Target, thioredoxin: MAILHITKENFEKEVLQSKEPVVVDFWASWCGPCKALAPILEEVDAELAGTVKVAKINIDEEEELAAQFRVMSIPTLLLFKNGEVVNKSVGLAPKEEVVAFAKF

Starting antibody Fv, numbered sequentially along each chain: VH: QVQLVQSGAEVKKPGASVKVSCKAFGYLFTVYYIHWVRQAPGQGLEWVGWIDPESGNTNYAQKFQGRVTMTRDTSISTAYMELSRLRSDDTAVYYCARLNPYRGALDIWGQGTMVTVSS VL: DIQMTQSPSSVSASVGDRVTIACRASESVGNLLNWYQQRPGKAPQLLIYAASRLQSGVPSRFSGSGSGTDFTLTINSLQPEDFATYYCQQSYSSSLTFGGGTKLEIK

A model of the two together, with the target as the first chain:
């Protein structure tokens, strides 16, 4: 199960129209804490497969999406349910906190 | 259910103030701007201003500058609009509405609060 | 402020008719133009965003078109529940403005 790479072209279909909740990680390649979060998100994706989707948005490639959701620091996780942002987490967190965030 | 629920109708005398509340349900309150829009009886929609619930920053229509104050309490997911020095032409239904940042549109509206200003 | 002008201010039509409502902005708003429906005694509801995109749950008989300064809302095969007032609104500016509204009445 691969974590989805989100762009402005697939955001509506894969995030807003998703029947499952979607955890969206806003990240950048120069961001050390984002790199530390990446393996945690792989574990969360595997653990919650079929229940919660995990997706990533590279803020350098998707500046407009990051601005629209007012992502001012990275990593930032947003939880989407039925097209609505229902939870937000800023910064690196351990797996158990990310799982709790995803199940909010 | 995503919804905005407003406080009840108010009757005020000229010169008084009114404070209308708008409570958000079913989404993360701080991510979405809250706009206030009013409608006098038989008239169109008039934008009053917005508040960013995360920062508390506001932007008011010129017409209301100096008379309107928008605030929020993030612990109870509630936005407020206070209008002071009320006049009879402030009689209107006051709506709160949420701006969807992806759509750029007011996608969820409160039920409206009638404010009547009369002697 | 960006002024929004709607025309006509009212229109009488019958069930089954096709109705077109115009909205003009005083300066370009790109595609950041929305349409709302307001039934008597109710709050407005979003119909169309980004000039032409239907909000979830809105029937396909509604359509929007235009960009820049000139926009159109079209209702195909008018239904009884469509008799309402329609407003355009620009979100190009951080200070939103609405058109004056178009009241759609049954003939």

All structures and binding effects described here are computed predictions, not laboratory measurements.

## Candidate 1

What happens when VH Val31 to Ser is combined with VH Tyr33 to Asn?

Result: The pair is predicted to be very harmful and is dropped. In the parent sequence, VH Val31 rests against target Val85 and makes a backbone hydrogen bond to target Arg70, which VH Tyr33 also contacts. The candidate cannot be placed reliably on the target. Smaller polar side chains may give up useful packing, but neither mutation is tested alone.

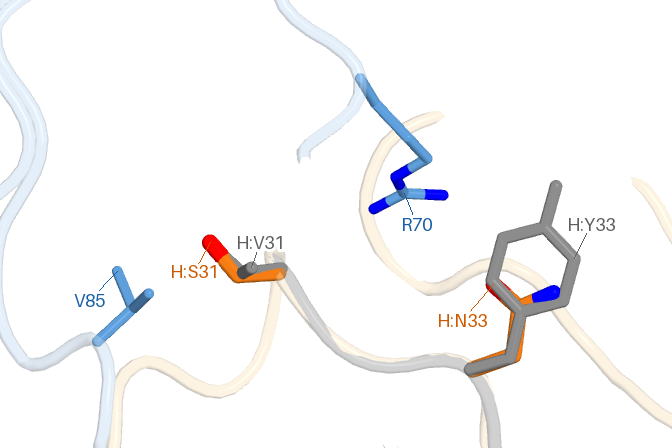
VH Val31 to Ser and Tyr33 to Asn, overlaid on the parent pose near target Arg70 and Val85, with old side chains gray, new ones orange and target residues blue. In every panel, a dashed line is a polar contact in that particular model; a bond that most other predictions lack is treated as absent in the text.

## Candidate 2

How does VH Tyr33 to Asp fare alongside VL Tyr49 to Trp?

Result: This combination is predicted to be helpful and becomes the parent sequence. VH Asp33 replaces packing against target Arg70 with a salt bridge, while VH Glu54 loses its own bridge to that arginine. At VL framework position 49, either ring only grazes target Glu12. The new charge pair is a plausible explanation, though the two mutations cannot be separated.

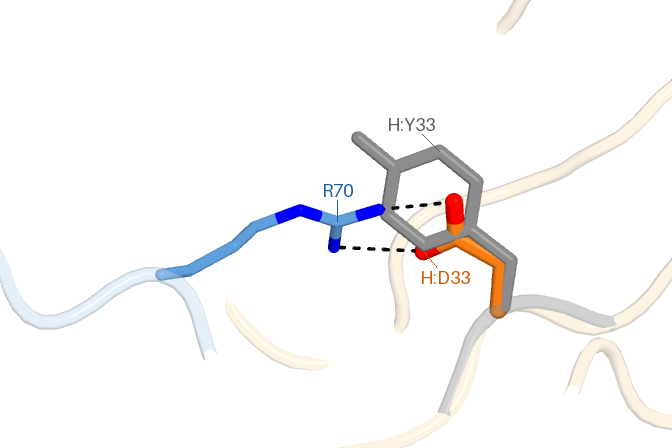
VH Tyr33 to Asp beside target Arg70.

## Candidate 3

What does VH Leu28 to Ile do in CDR-H1?

Result: The mutation is predicted to be very harmful, so leucine stays. VH Leu28 lies along the target strand from Val85 to Lys88, its backbone hydrogen-bonded to that of Val85. With isoleucine, no dependable pose emerges. Branching closer to the backbone may disturb this strand pairing.

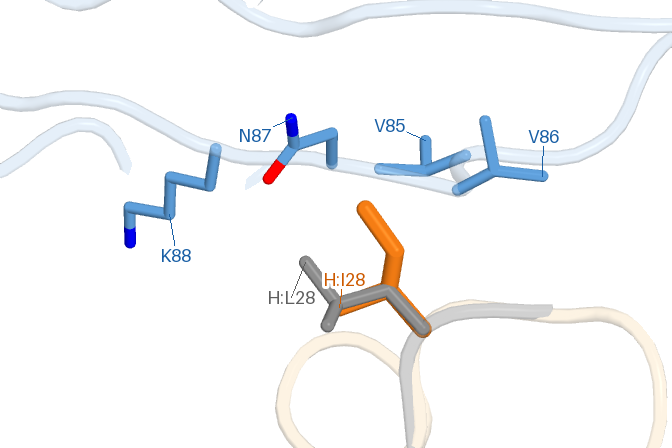
VH Leu28 to Ile, overlaid on the parent pose along target Val85 through Lys88.

## Candidate 4

What follows from VH Arg98 to Tyr?

Result: Tyrosine is predicted to be severely harmful and is rejected. VH Arg98, at the base of CDR-H3, forms a salt bridge with target Glu84, whereas the candidate's placement is uncertain. Removing the positive charge may both cost that bridge and leave repulsion between VH Asp107 and target Glu84 unbalanced.

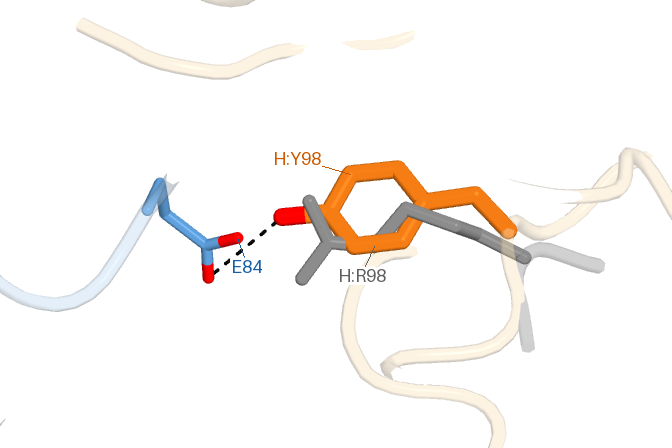
VH Arg98 to Tyr beside target Glu84.

## Candidate 5

What is the joint effect of VH Tyr32 to Phe and VH Tyr102 to Phe?

Result: Together they are predicted to be very harmful, and the parent sequence stands. VH Tyr32 hydrogen-bonds to target Glu84 and the backbone of Val85. VH Tyr102 sits against the target's helical residues Phe11, Glu12, Leu16, Leu65 and Phe69. Removing both hydroxyls leaves no trustworthy pose. Lost hydrogen bonds at VH position 32 are a reasonable suspect, but this pair cannot establish that.

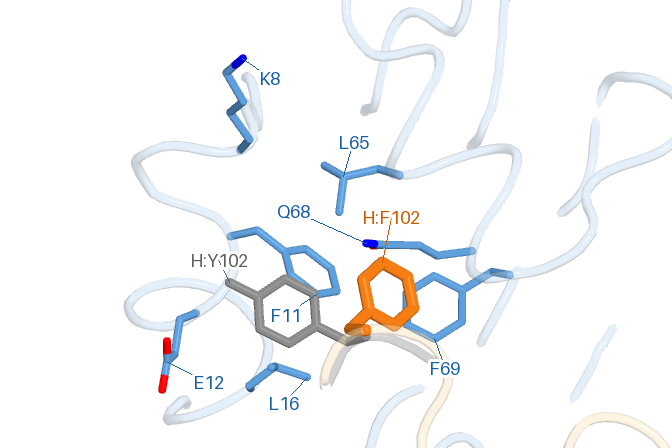
VH Tyr102 to Phe, overlaid on the parent pose near target Phe11, Glu12, Leu16, Leu65 and Phe69.

## Candidate 6

How does the design respond to VH Tyr102 to Val?

Result: Valine is predicted to be harmful and is not kept. It retains target Leu16 and Phe69 and adds a backbone hydrogen bond to Gln68, but loses Phe11, Glu12 and Leu65. The pose shifts, creating contacts such as VH Trp50 against target Arg70 while breaking the backbone bond between VH Leu28 and target Val85. Valine is probably too short to span the helical patch.

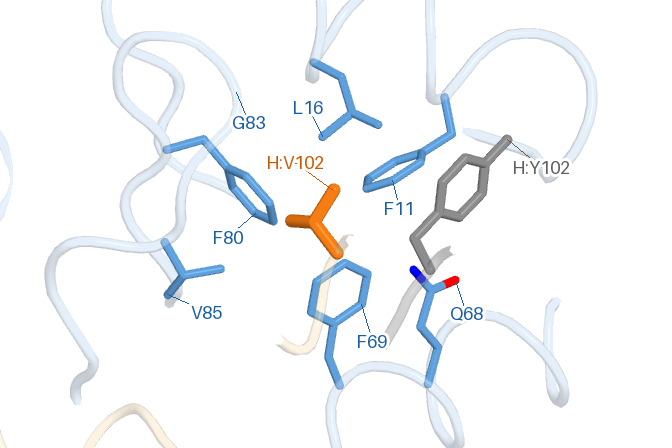
VH Tyr102 to Val near target Phe11, Leu16, Gln68 and Phe69.

## Candidate 7

What comes of pairing VH Tyr27 to Met with VH Val31 to Trp?

Result: Predicted to be very harmful, the pair is discarded. In the parent sequence, VH Tyr27 only brushes target Glu84, Val85 and Val86, while VH Val31 leans on Val85. The candidate has no credible bound arrangement. Tryptophan may be too bulky there, although methionine could contribute.

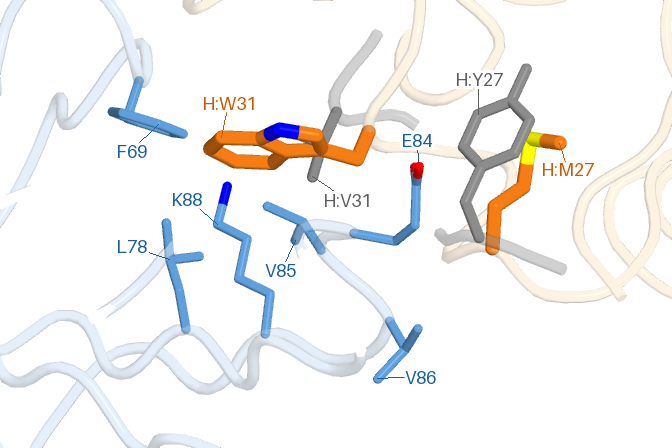
VH Val31 to Trp and Tyr27 to Met near target Phe69, Glu84, Val85 and Val86.

## Candidate 8

What about VH Tyr27 to Phe alone?

Result: This mutation is predicted to be harmless but brings no clear gain, so tyrosine remains. Either ring makes only glancing contact with target Glu84, Val85 and Val86, suggesting that this hydroxyl matters little.

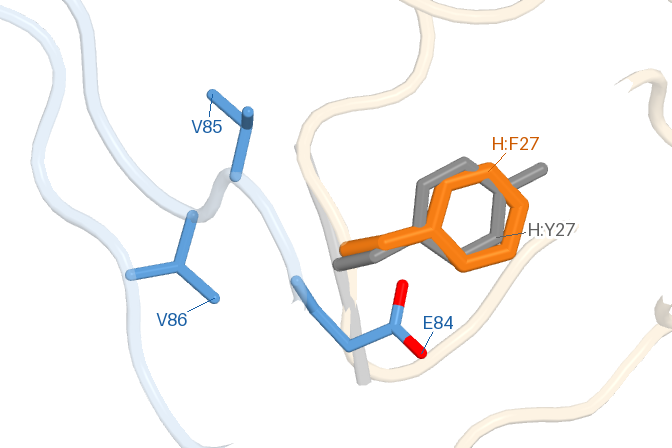
VH Tyr27 to Phe beside target Glu84, Val85 and Val86.

## Candidate 9

How does VH Tyr102 to Lys compare with the parent sequence?

Result: Lysine is predicted to be harmful and is set aside. The binder adopts a different pose, in which VH Lys102 touches target Leu16, forms hydrogen bonds involving backbone atoms with Gln68 and Gly83, and makes a salt bridge to Glu84. Its packing against target Phe11, Glu12, Leu65 and Phe69 is gone. As with valine, new polar contacts seem a poor exchange for a ring on this largely hydrophobic patch.

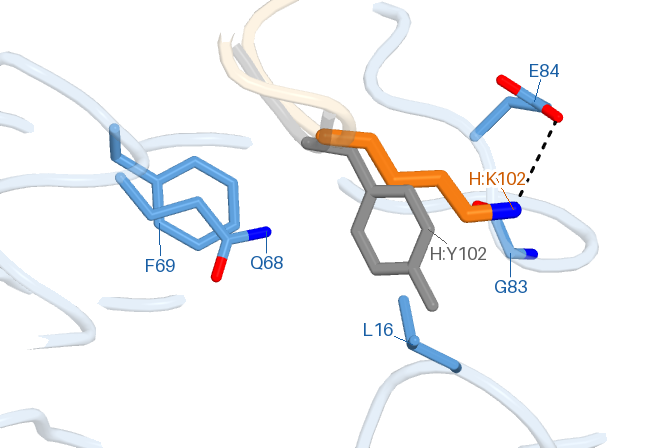
VH Tyr102 to Lys, with the parent overlaid on the new pose, near target Leu16, Gln68, Gly83 and Glu84.

## Candidate 10

What is the effect of VH Val31 to Ala?

Result: Alanine is predicted to be helpful and enters the parent sequence. It keeps the contact with target Val85 and restores a backbone hydrogen bond to target Arg70, present at the start but absent after candidate 2. A smaller nonpolar side chain may let the loop settle closer. Serine is also small, but it is polar and came with another mutation.

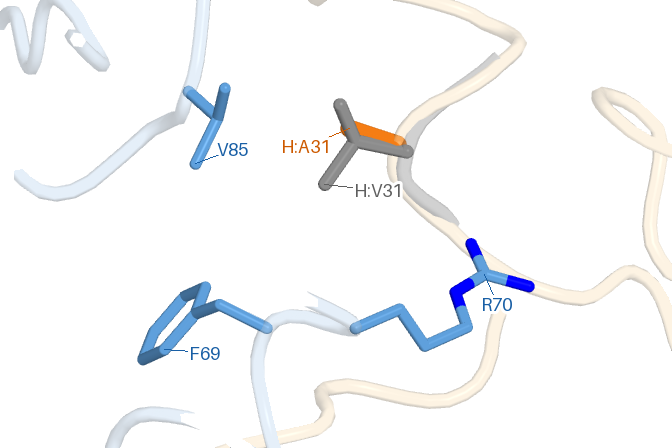
VH Val31 to Ala near target Phe69, Arg70 and Val85.

## Candidate 11

What does VH Pro101 to Gln do in CDR-H3?

Result: It is predicted to be harmful, so proline is retained. VH Pro101 lies against target Phe69, whereas glutamine contacts target Gln68 instead. Proline may supply both a nonpolar surface for that aromatic ring and stiffness that positions neighboring VH Tyr102.

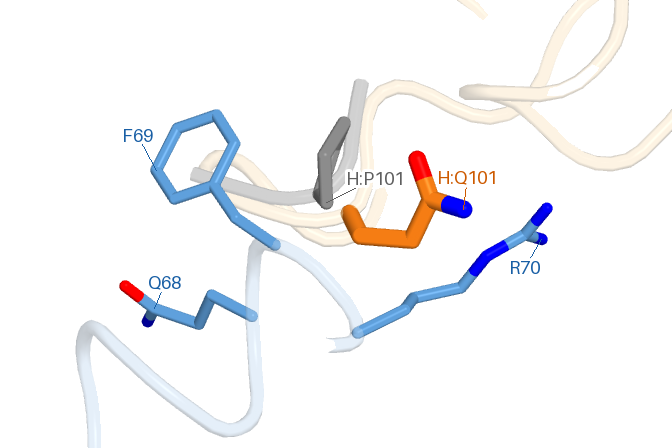
VH Pro101 to Gln near target Gln68, Phe69 and Arg70.

## Candidate 12

How do VH Thr30 to Glu and VH Tyr102 to Phe fare together?

Result: The pair is predicted to be helpful, and both mutations carry forward. VH Thr30 only skims target Arg70, and glutamate makes no consistent contact here. VH Phe102 keeps target Phe11, Glu12 and Leu16 but loses Leu65. These contacts do not explain the gain. Still, phenylalanine's acceptability here points toward VH Tyr32 to Phe as the trouble in candidate 5.

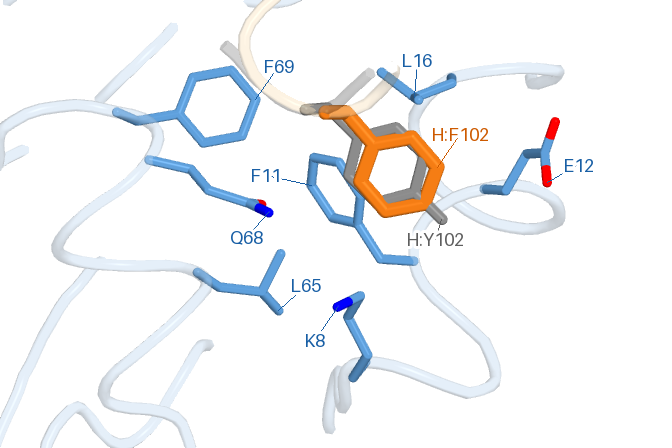
VH Tyr102 to Phe near target Phe11, Glu12, Leu16 and Leu65.

## Candidate 13

What happens with VH Phe102 to Tyr plus VH Arg103 to Leu?

Result: This candidate is predicted to be harmful and is dropped. Tyrosine adds contacts with target Leu65 and Phe69, while neither residue at VH position 103 steadily engages the target. Broader contact therefore does not guarantee a better prediction, and either mutation could be responsible.

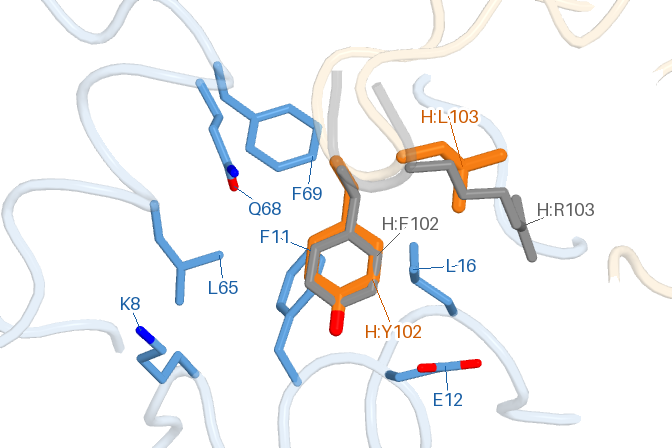
VH Phe102 to Tyr and Arg103 to Leu, shown with target Phe11, Glu12, Leu16, Leu65 and Phe69.

## Candidate 14

What follows from VH Glu30 to Asp with VH Asp33 to Tyr?

Result: The combination is predicted to be severely harmful, leaving the parent sequence unchanged. VH Glu30 has no stable target partner, but VH Asp33 forms a salt bridge with target Arg70. The candidate cannot be positioned with confidence. Loss of that bridge would fit candidate 2, although again position 33 does not change alone.

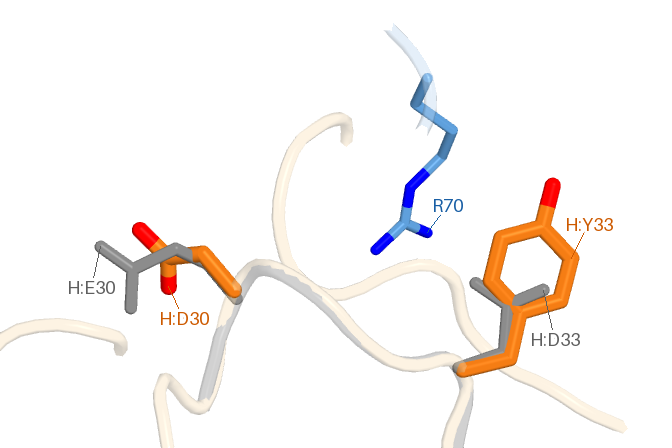
VH Asp33 to Tyr and Glu30 to Asp, overlaid on the parent pose near target Arg70.

## Candidate 15

How does VH Gly104 to Arg affect the design?

Result: Arginine is predicted to be helpful and joins the parent sequence. Neither residue makes a lasting target contact, so the contacts offer no explanation. Replacing flexible glycine might steady CDR-H3, but that is conjecture.

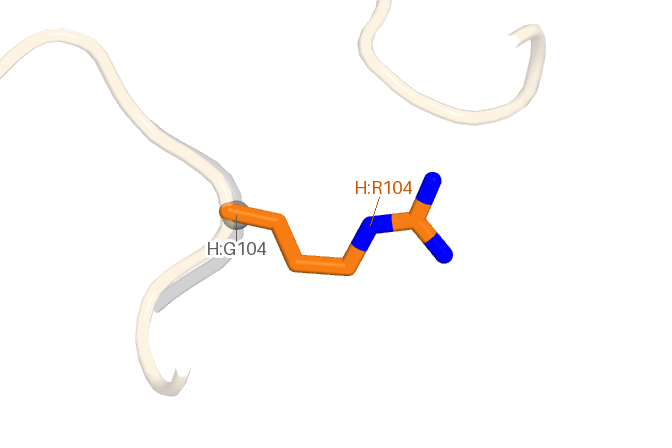
VH Gly104 to Arg, with no target residue close enough to draw.

## Candidate 16

What comes of VH Leu28 to Tyr together with VH Pro101 to Tyr?

Result: The pair is predicted to be very harmful and is rejected. VH Tyr28 preserves leucine's strand contacts and backbone bond to target Val85. VH Tyr101 keeps target Gln68 but trades Phe69 for Arg70, and VH Asp52 loses its packing against that arginine. Losing proline and its Phe69 contact echoes candidate 11, though the larger residue at VH position 28 may also matter.

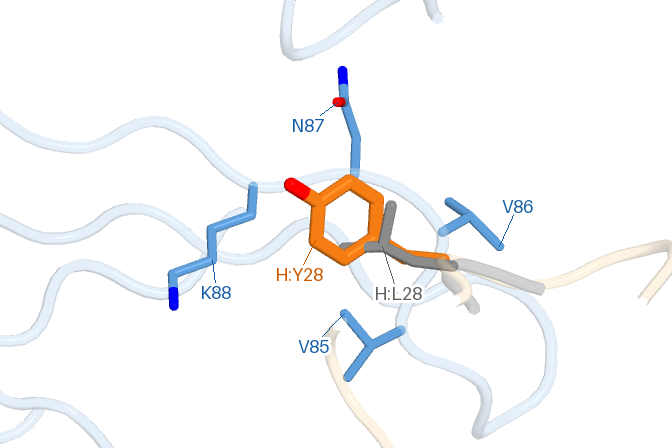
VH Leu28 to Tyr along target Val85 through Lys88.

## What the predictions favor

The best design is candidate 15, predicted to be far better than the start, with a confidently modelled interface. It carries VH Thr30 to Glu, Val31 to Ala, Tyr33 to Asp, Tyr102 to Phe and Gly104 to Arg, plus VL Tyr49 to Trp.

Final sequence: VH: QVQLVQSGAEVKKPGASVKVSCKAFGYLFEAYDIHWVRQAPGQGLEWVGWIDPESGNTNYAQKFQGRVTMTRDTSISTAYMELSRLRSDDTAVYYCARLNPFRRALDIWGQGTMVTVSS VL: DIQMTQSPSSVSASVGDRVTIACRASESVGNLLNWYQQRPGKAPQLLIWAASRLQSGVPSRFSGSGSGTDFTLTINSLQPEDFATYYCQQSYSSSLTFGGGTKLEIK

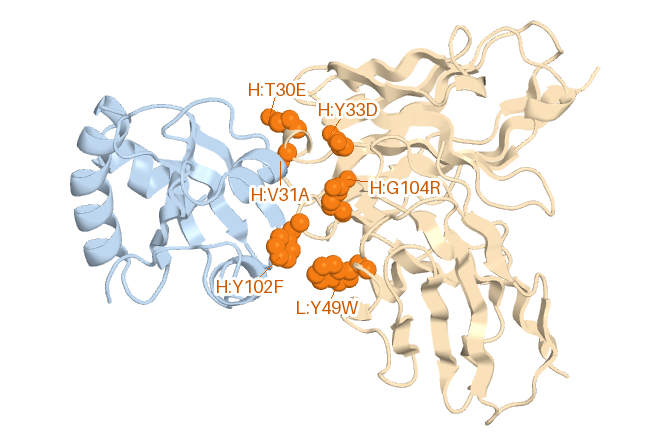
The final complex, with the target pale blue, the binder pale orange and side chains that differ from the start as orange spheres.

Along the target strand from Glu84 to Lys88, the predictions favor VH Leu28 for packing and backbone pairing, small nonpolar VH Ala31, hydrogen-bonding VH Tyr32, and positive VH Arg98 opposite Glu84. Around target Arg70, they favor acidic partners, VH Asp33 and Asp52. On the target helices, they favor VH Pro101 against Gln68 and Phe69, and an aromatic ring at VH position 102 against Phe11, Glu12 and Leu16. VL Arg53 adds a salt bridge to target Glu12.

The predictions argue against isoleucine at VH position 28, valine or lysine at VH position 102, and replacing VH Arg98 or Pro101. Paired mutations also suggest, less firmly, avoiding bulk at VH position 31 and keeping both the VH Tyr32 hydroxyl and the VH Asp33 charge.